# Antibody Fv designs against a Paenibacillus YugN-like family protein

Target, a YugN-like family protein from Paenibacillus: MIFENTGLDGIKSDLAYLDESAEKVGFVRWQWEYYRATYDYKIEDNNSEYFLRINTRALEGKLERPDTVLAIEAVYMGRATFPHGLEYESPIPSQVLSQANQKLNELKKLLEA

Starting Fv, numbered sequentially along each chain: VH: EVQLQQSGPELVKPGASVKMSCKASGYTFTSDYTHWVKQKPGQGLEWIGYILSSEGLIKYNEKFKGKATLTSDKSSSTAYMELSSLTSEDSAVYYCAREGETIYWGQGTLVTVSA VL: DIVMTQSPATLSVTPGDRVSLSCRASQSITMSLHWYRQKSHESPRLLIKYADTLVSGIPSRFSGSGSGSDFTLSINSVEPEDVGVYYCQNFNLASSTFGSGTKLEIK

The two are predicted to dock like this:
Amino acid sequence: MIFENTGLDGIKSDLAYLDESAEKVGFVRWQWEYYRATYDYKIEDNNSEYFLRINTRALEGKLERPDTVLAIEAVYMGRATFPHGLEYESPIPSQVLSQANQKLNELKKLLEA
Amino acid sequence: EVQLQQSGPELVKPGASVKMSCKASGYTFTSDYTHWVKQKPGQGLEWIGYILSSEGLIKYNEKFKGKATLTSDKSSSTAYMELSSLTSEDSAVYYCAREGETIYWGQGTLVTVSA
Amino acid sequence: DIVMTQSPATLSVTPGDRVSLSCRASQSITMSLHWYRQKSHESPRLLIKYADTLVSGIPSRFSGSGSGSDFTLSINSVEPEDVGVYYCQNFNLASSTFGSGTKLEIK
């Protein structure tokens, strides 16, 4: 599921502030590369795990400096699969979606402050 | 140097299908989005969709659902688009664009649908 | 669906002129706005990313401003090589839409 109109897409933040803000909300920087970072928030519902994922990218340079500016590219969610990975075909339960939206709003407030 | 090489021009009959390719070279990151864009002669740009091959995440413009099918091969850094049930309205240049450090564009694939 | 409205449709100028091209989104897109130039028979080329960030290798006469729903591409001194069609794009991975373009011509 891809989230639309979150108000997060295109927000710019330096790496240090984004890491701090994401950590306060409960996101973990899970996967990043040369110029891209991914922030994950795990939500459990009964026997399933869901990950709320935020992809970001550096506007210039490498993700090594605390003052590197990132932009938020996408917000999406998938259901965890064994042994690892996400699938996007299963419907997202309403309580999982509600929790995801709450966390996105918390992050948005921190990044807009 | 990053380069996106698209497959050559296609002349096809109405009702047929065509599959085109977009191969990246000089770039080894796997977490990039590949976008596809249509441009009819003398007209603007129309976004078709993207694929994030590292995760199998695909998004289509609703206008192109059922018309376009996006796939990729991570091992060869190649993205593919198949257009089905071709009509004269599908005659256009089709670009791939890959989101890396900047946005890289292929040279375009000309598709001409003619009886 | 987000509609990107560009104006003017055509802009005829003299080299050295300062010009501004407008792009308006039908709803807020924050700063998820890219600007491209497409020269005749060429692929589009990214000029400005995320509303105001100049792409490496693009001349400093180009600049972008705006956020939310109103965006501007400025060229502070037009050169003959700037002829082409300029597109704005809502560059959002949930939804992506191009504007109809502004054609820049030299008188």

Nothing here was measured: the structures were computed, and each verdict on binding came from a predicted score for the interface.

## Trial 1: light-chain M31->N + T53->Y + N92->S

With light-chain M31->N + T53->Y + N92->S, the design scored above the starting Fv and became the template, the design on which further replacements were made and judged.

In CDR-L1, M31 had only rested against target K12, while N31 kept that contact and added a hydrogen bond to the backbone of target G10. In CDR-L2, T53 had hydrogen-bonded to target K12, whereas the larger Y53 lay against target L59 and E60 and hydrogen-bonded to E60. In CDR-L3, S92 turned simple contact with target D9 into a hydrogen bond. Elsewhere, heavy-chain E99 lost its salt bridge with target R36 and settled against R57. The new polar contacts and aromatic surface plausibly helped, but no single replacement could be credited.

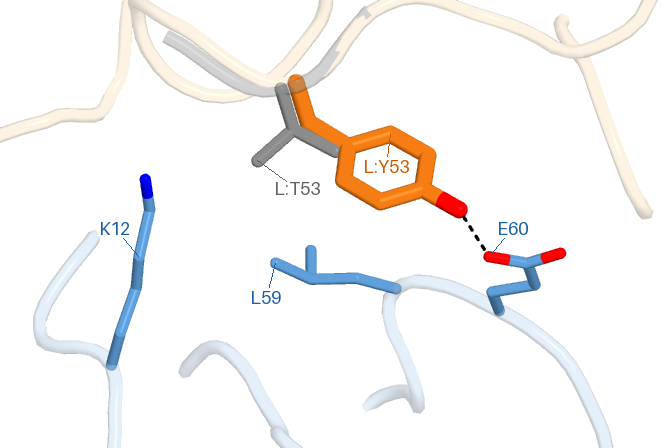
Light-chain T53->Y near target K12, L59 and E60, with the old side chain in gray, the new one in orange and target residues in blue. Only one of the repeated predictions is pictured each time, with dashes for its possible hydrogen bonds; the text follows the consensus of the predictions, so the two can differ.

## Trial 2: heavy-chain F29->V + E55->N + light-chain Y53->T

Predicted affinity decreased sharply with heavy-chain F29->V + E55->N + light-chain Y53->T, and the template was kept.

No reliable pose emerged, so only the old contacts could be read. Heavy-chain F29 in CDR-H1 had merely grazed target E33 and Y35. Heavy-chain E55 in CDR-H2 had formed a salt bridge with target R53 and hydrogen bonds to Y76 and Y88, and asparagine lacks the charge for that bridge. The return to threonine at light-chain 53 removed the ring that had covered target L59 and E60. Either loss could have mattered.

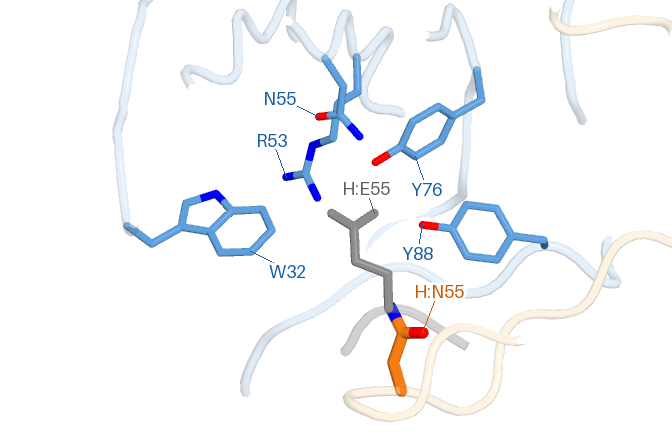
Heavy-chain E55->N, with the variant laid onto the template's pose, near target W32, R53, N55, Y76 and Y88.

## Trial 3: heavy-chain E99->L + light-chain Y50->F + L93->D

The combination of heavy-chain E99->L + light-chain Y50->F + L93->D scored far below the template and was dropped.

The complex could not be modelled with confidence. Leucine at heavy-chain 99, in CDR-H3, could not replace the glutamate's salt bridge with target R57. Light-chain Y50 in CDR-L2, which had sat against target G10, L59 and A71, lost its hydroxyl. Light-chain L93 in CDR-L3 had touched target E73 and A74, so an aspartate there risked repulsion from E73. The three effects could not be separated.

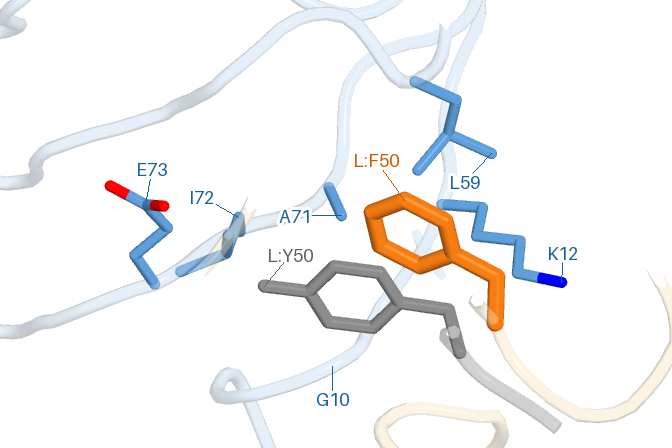
Light-chain Y50->F, with the variant laid onto the template's pose, near target G10, K12, L59, A71, I72 and E73.

## Trial 4: heavy-chain D32->E + L57->F + light-chain L93->Q

Heavy-chain D32->E + L57->F + light-chain L93->Q brought a large decrease in predicted affinity, leaving the template as it was.

There was no dependable pose to inspect. Heavy-chain D32 in CDR-H1 had paired with target R36 while lying near the like-charged E33, and a longer acid may have fitted that spacing poorly. Heavy-chain L57 in CDR-H2 had nestled against target I2, Y76 and Y88, where phenylalanine may have been too bulky. Glutamine at light-chain 93 put a polar group where leucine had met target E73 and A74. Any of these might have contributed.

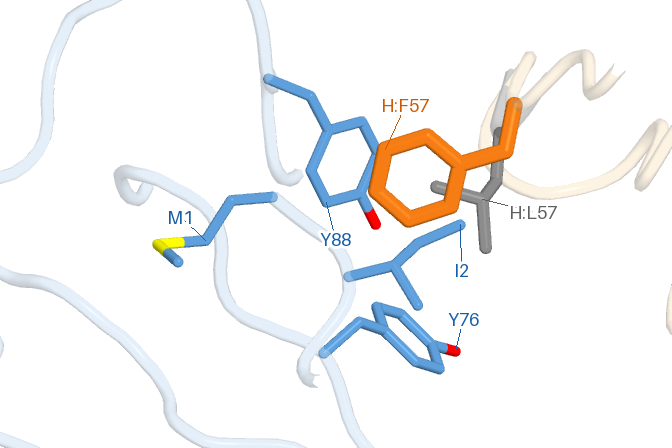
Heavy-chain L57->F near target M1, I2, Y76 and Y88.

## Trial 5: heavy-chain E55->N

On its own, heavy-chain E55->N scored far below the template and was discarded.

The variant yielded no trustworthy pose. The glutamate had tied together target R53, Y76 and Y88 through a salt bridge and hydrogen bonds. Asparagine can still hydrogen-bond, but it is neutral and one carbon shorter, so charge, reach or both appeared necessary. This replacement would have been enough to account for trial 2, which therefore said little about its other two.

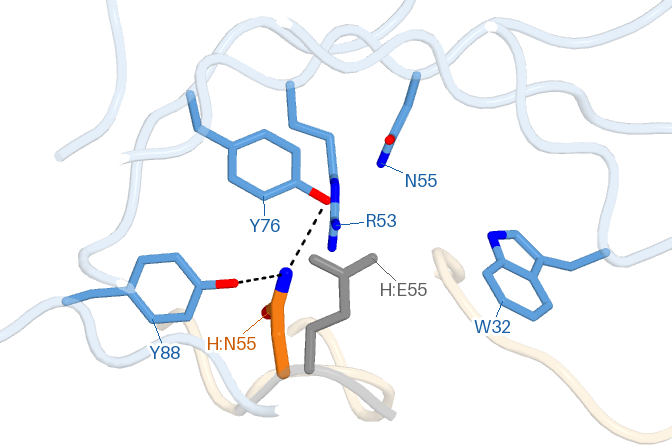
Heavy-chain E55->N near target W32, R53, N55, Y76 and Y88.

## Trial 6: heavy-chain Y33->F + light-chain S92->A + A94->G

After heavy-chain Y33->F + light-chain S92->A + A94->G, predicted affinity decreased steeply, and the template stayed.

The Fv was modelled in a different pose. Heavy-chain Y33 in CDR-H1 had hydrogen-bonded to target N55, but F33 lay against target E87 instead. Light-chain S92 had hydrogen-bonded to target D9, and A92 found no lasting partner. Light-chain A94 in CDR-L3 had touched target E4, while G94 only brushed Y88. Removing two hydroxyls and a methyl group together may have left too little to hold the original orientation.

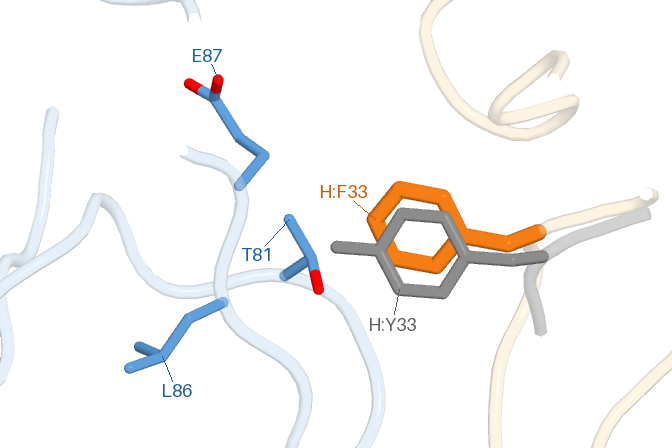
Heavy-chain Y33->F, with the old binder laid onto the new pose, near target T81, L86 and E87.

## Trial 7: heavy-chain D32->N

Heavy-chain D32->N scored well below the template, by a wide margin, and was not retained.

No convincing pose was found. Asparagine is almost the same size as aspartate, which pointed to the missing charge as the cause. Neutralizing this position should have eased repulsion from target E33, but the salt bridge with target R36 apparently counted for much more.

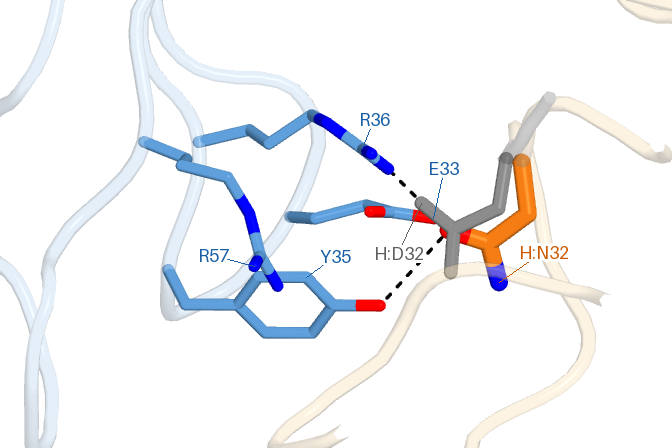
Heavy-chain D32->N near target E33, Y35, R36 and R57.

## Trial 8: light-chain Y50->F

Predicted affinity decreased with light-chain Y50->F alone, so the template kept its tyrosine.

F50 preserved the contacts with target G10, L59 and A71 and the backbone hydrogen bond to K12, and it also leaned on K12. Heavy-chain Y33 gained contact with target R36, while heavy-chain E99 no longer rested against R57. The tyrosine hydroxyl had shown no hydrogen bond to the target, so the contacts did not clearly explain the decrease. It was milder than in trial 3, suggesting that the other replacements there had added to the loss.

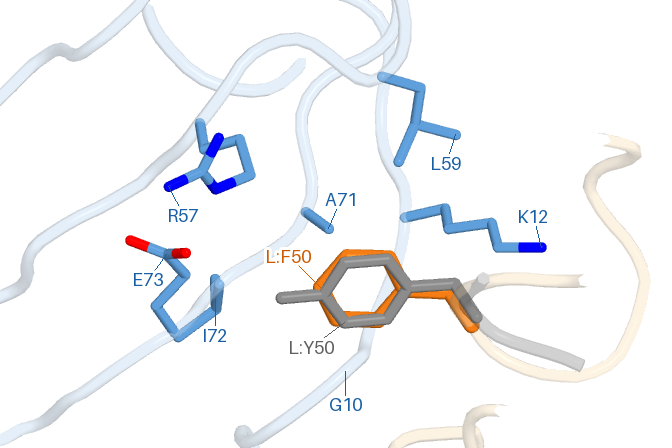
Light-chain Y50->F near target G10, K12, R57, L59, A71, I72 and E73.

## Trial 9: heavy-chain E99->D

Heavy-chain E99->D increased predicted affinity, and this variant became the template.

E99 had formed a salt bridge with target R57 only. The shorter D99 bridged both R36 and R57 and added a backbone hydrogen bond to R36, though it remained near the like-charged target E73. Heavy-chain S31, Y33 and E101 gained contact with target E33, R36 and Y34, respectively, while heavy-chain E55 lost its packing against target Y76. Aspartate seemed to place the same charge where two arginines could share it.

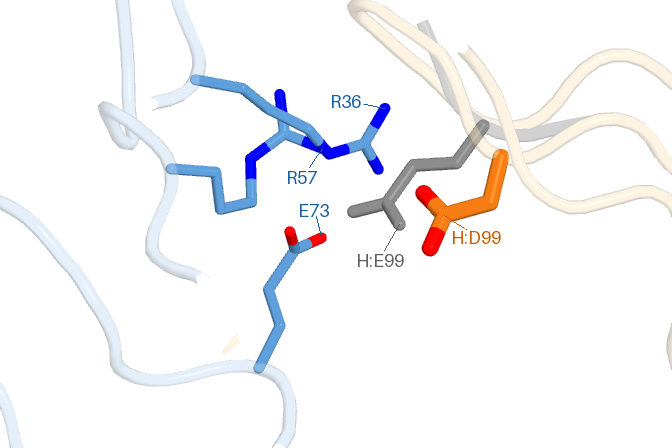
Heavy-chain E99->D near target R36, R57 and E73.

## Trial 10: light-chain L93->H

The variant with light-chain L93->H scored above the template and took its place.

Leucine had lain against target E73 and A74. Histidine instead met target E4 and N5, with a hydrogen bond to N5 and a backbone hydrogen bond to D9. Heavy-chain Y33 now touched E73 and A74 and hydrogen-bonded to the A74 backbone. Three hydrogen bonds disappeared: heavy-chain E55 to target Y88, light-chain Q27 to target N5, and light-chain S92 to target D9. The benefit may have come from a polar ring suiting the target's polar N-terminal loop, from the closer seating of heavy-chain Y33, or from both.

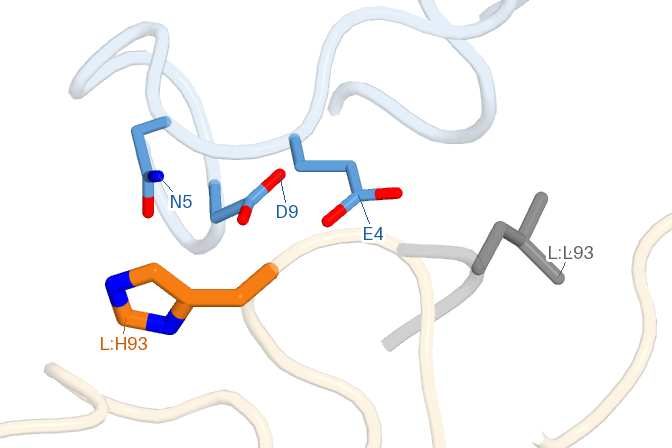
Light-chain L93->H, with the old binder laid onto the new pose, near target E4, N5 and D9.

## Trial 11: heavy-chain L57->V

A large decrease in predicted affinity followed heavy-chain L57->V, and the leucine was kept.

Valine still touched target I2, Y76 and Y88, so the visible losses lay elsewhere. Heavy-chain Y33 lost its packing and hydrogen bond with target A74, and heavy-chain E55 lost its hydrogen bond to target Y76. The shorter, beta-branched side chain may have reached the same hydrophobic patch only by pulling its neighbours out of position.

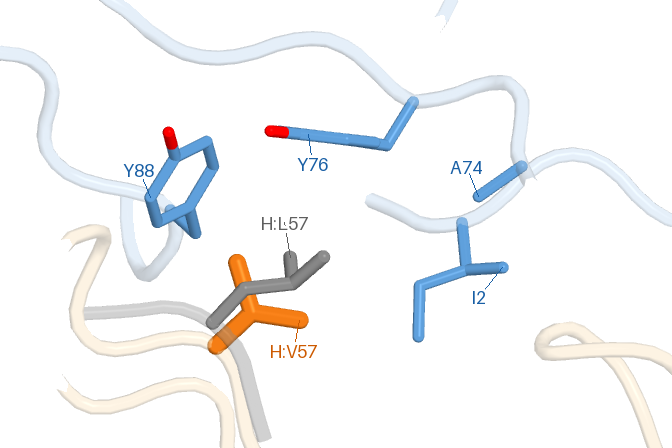
Heavy-chain L57->V near target I2, A74, Y76 and Y88.

## Trial 12: heavy-chain Y50->F

Heavy-chain Y50->F scored about level with the template, which remained in place.

This CDR-H2 tyrosine had only skimmed target I2 and A74, and phenylalanine skimmed I2 alone. Light-chain A94 also lost contact with target E4. With so little direct involvement, the hydroxyl appeared dispensable, unlike the one on light-chain Y50.

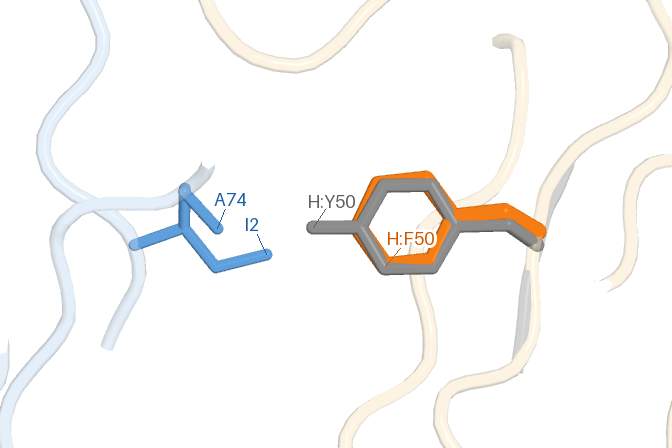
Heavy-chain Y50->F near target I2 and A74.

## Trial 13: heavy-chain F29->S

With heavy-chain F29->S, predicted affinity increased, and the replacement was carried into the template.

F29 had rested against target E33. Serine kept that contact and added a hydrogen bond to E33, while heavy-chain S31 lost its own bond to the same residue. A small hydroxyl donor is a more natural partner for a carboxylate than a phenyl ring, which may explain the increase. Since one hydrogen bond was traded for another, that reading remained tentative.

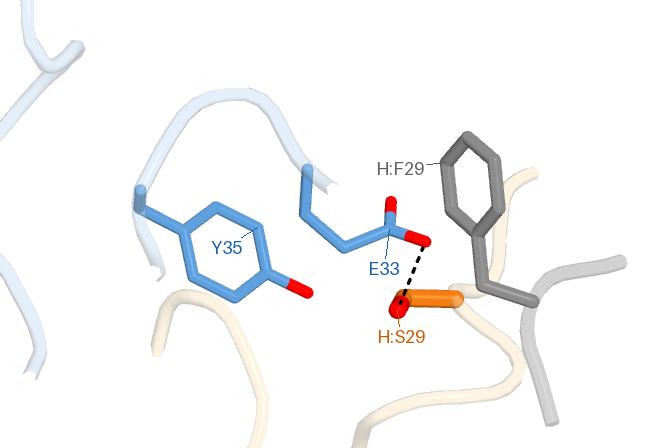
Heavy-chain F29->S near target E33 and Y35.

## Trial 14: heavy-chain Y33->L

Heavy-chain Y33->L scored far below the template and was set aside.

The prediction did not settle on a credible pose. By now Y33 had been lying against target R36, E73 and A74 and hydrogen-bonding to N55 and the A74 backbone. Leucine offers neither the flat ring nor the hydroxyl, and probably could not span these partners.

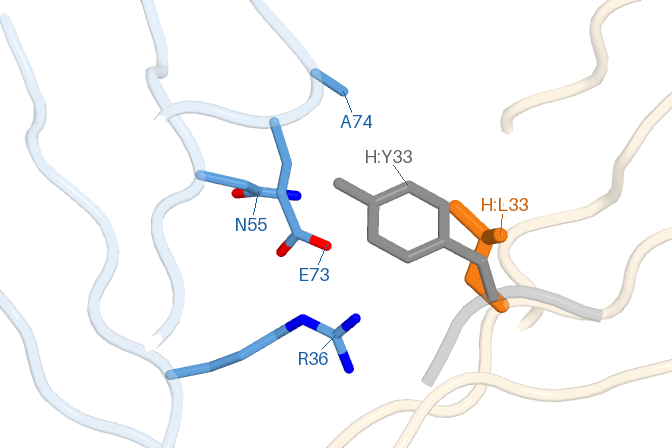
Heavy-chain Y33->L, with the variant laid onto the template's pose, near target R36, N55, E73 and A74.

## Trial 15: heavy-chain Y33->M

Predicted affinity decreased greatly with heavy-chain Y33->M, and the template was unchanged.

Methionine touched only target A74 and made neither of the tyrosine's hydrogen bonds. Heavy-chain Y50, L52 and E55 gained packing against target I2, Y76 and Y88, respectively. However, heavy-chain S29 lost packing against target E33, K59 lost it against target I2, and E55 lost a backbone hydrogen bond with target Y88. The leucine, methionine and earlier phenylalanine variants all lacked the hydroxyl, consistent with a need for it, although phenylalanine was never tried alone.

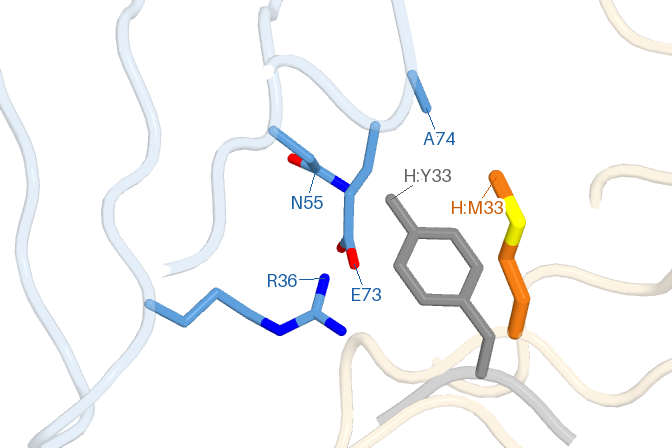
Heavy-chain Y33->M near target R36, N55, E73 and A74.

## Trial 16: heavy-chain L52->A

The design carrying heavy-chain L52->A scored far below the template and was not adopted.

No pose could be assigned with confidence. L52 in CDR-H2 had made only glancing contact with target N55 and Y76, too little to explain so large an effect. It may have supported the loop carrying heavy-chain E55 and L57, or filled space that alanine left empty.

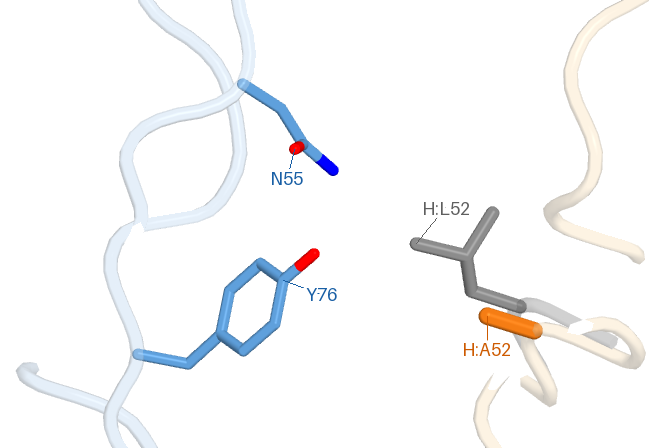
Heavy-chain L52->A, with the variant laid onto the template's pose, near target N55 and Y76.

## The final design

The best design was the template from trial 13, carrying heavy-chain F29->S + E99->D and light-chain M31->N + T53->Y + N92->S + L93->H. It scored far above the starting Fv, and its interface was predicted with confidence.

Final sequence: VH: EVQLQQSGPELVKPGASVKMSCKASGYTSTSDYTHWVKQKPGQGLEWIGYILSSEGLIKYNEKFKGKATLTSDKSSSTAYMELSSLTSEDSAVYYCARDGETIYWGQGTLVTVSA VL: DIVMTQSPATLSVTPGDRVSLSCRASQSITNSLHWYRQKSHESPRLLIKYADYLVSGIPSRFSGSGSGSDFTLSINSVEPEDVGVYYCQNFSHASSTFGSGTKLEIK

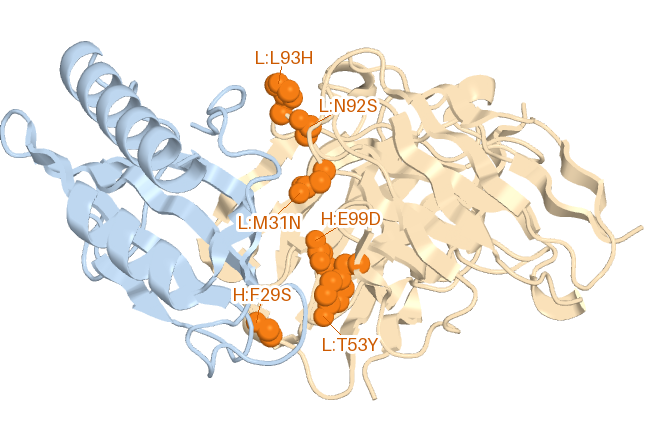
The whole final complex, with the target in pale blue, the binder in pale orange and side chains that differ from the start as orange spheres.

## What this target wants from a binder

The predictions favored well-placed acids opposite the target's arginines: heavy-chain D32 against R36, E55 against R53, and D99 between R36 and R57. Neutral amides at heavy-chain 32 and 55 were each very costly, and aspartate scored above glutamate at 99. Nearby like charges on target E33 and E73 were tolerated. Salt bridges from heavy-chain K59 to target E4 and light-chain D52 to target K12 were also present, but were never varied.

Among the larger uncharged residues, the predictions favored tyrosine at heavy-chain 33, reaching target N55 and A74, and at light-chain 50, against target L59 and A71. Leucine was preferred to valine at heavy-chain 57, on the patch formed by target I2, Y76 and Y88, and to alanine at heavy-chain 52. Heavy-chain 50 accepted either tyrosine or phenylalanine.

Opposite the target's polar loops, the predictions favored serine at heavy-chain 29 and histidine at light-chain 93, although the histidine kept only its backbone bond to target D9 in the final model. Light-chain N31, Y53 and S92 were supported only as a group. The changes to avoid, on these predictions, were neutralizing the arginine-paired acids, replacing heavy-chain Y33 or light-chain Y50, and shortening the CDR-H2 leucines, even where their direct contacts looked minor.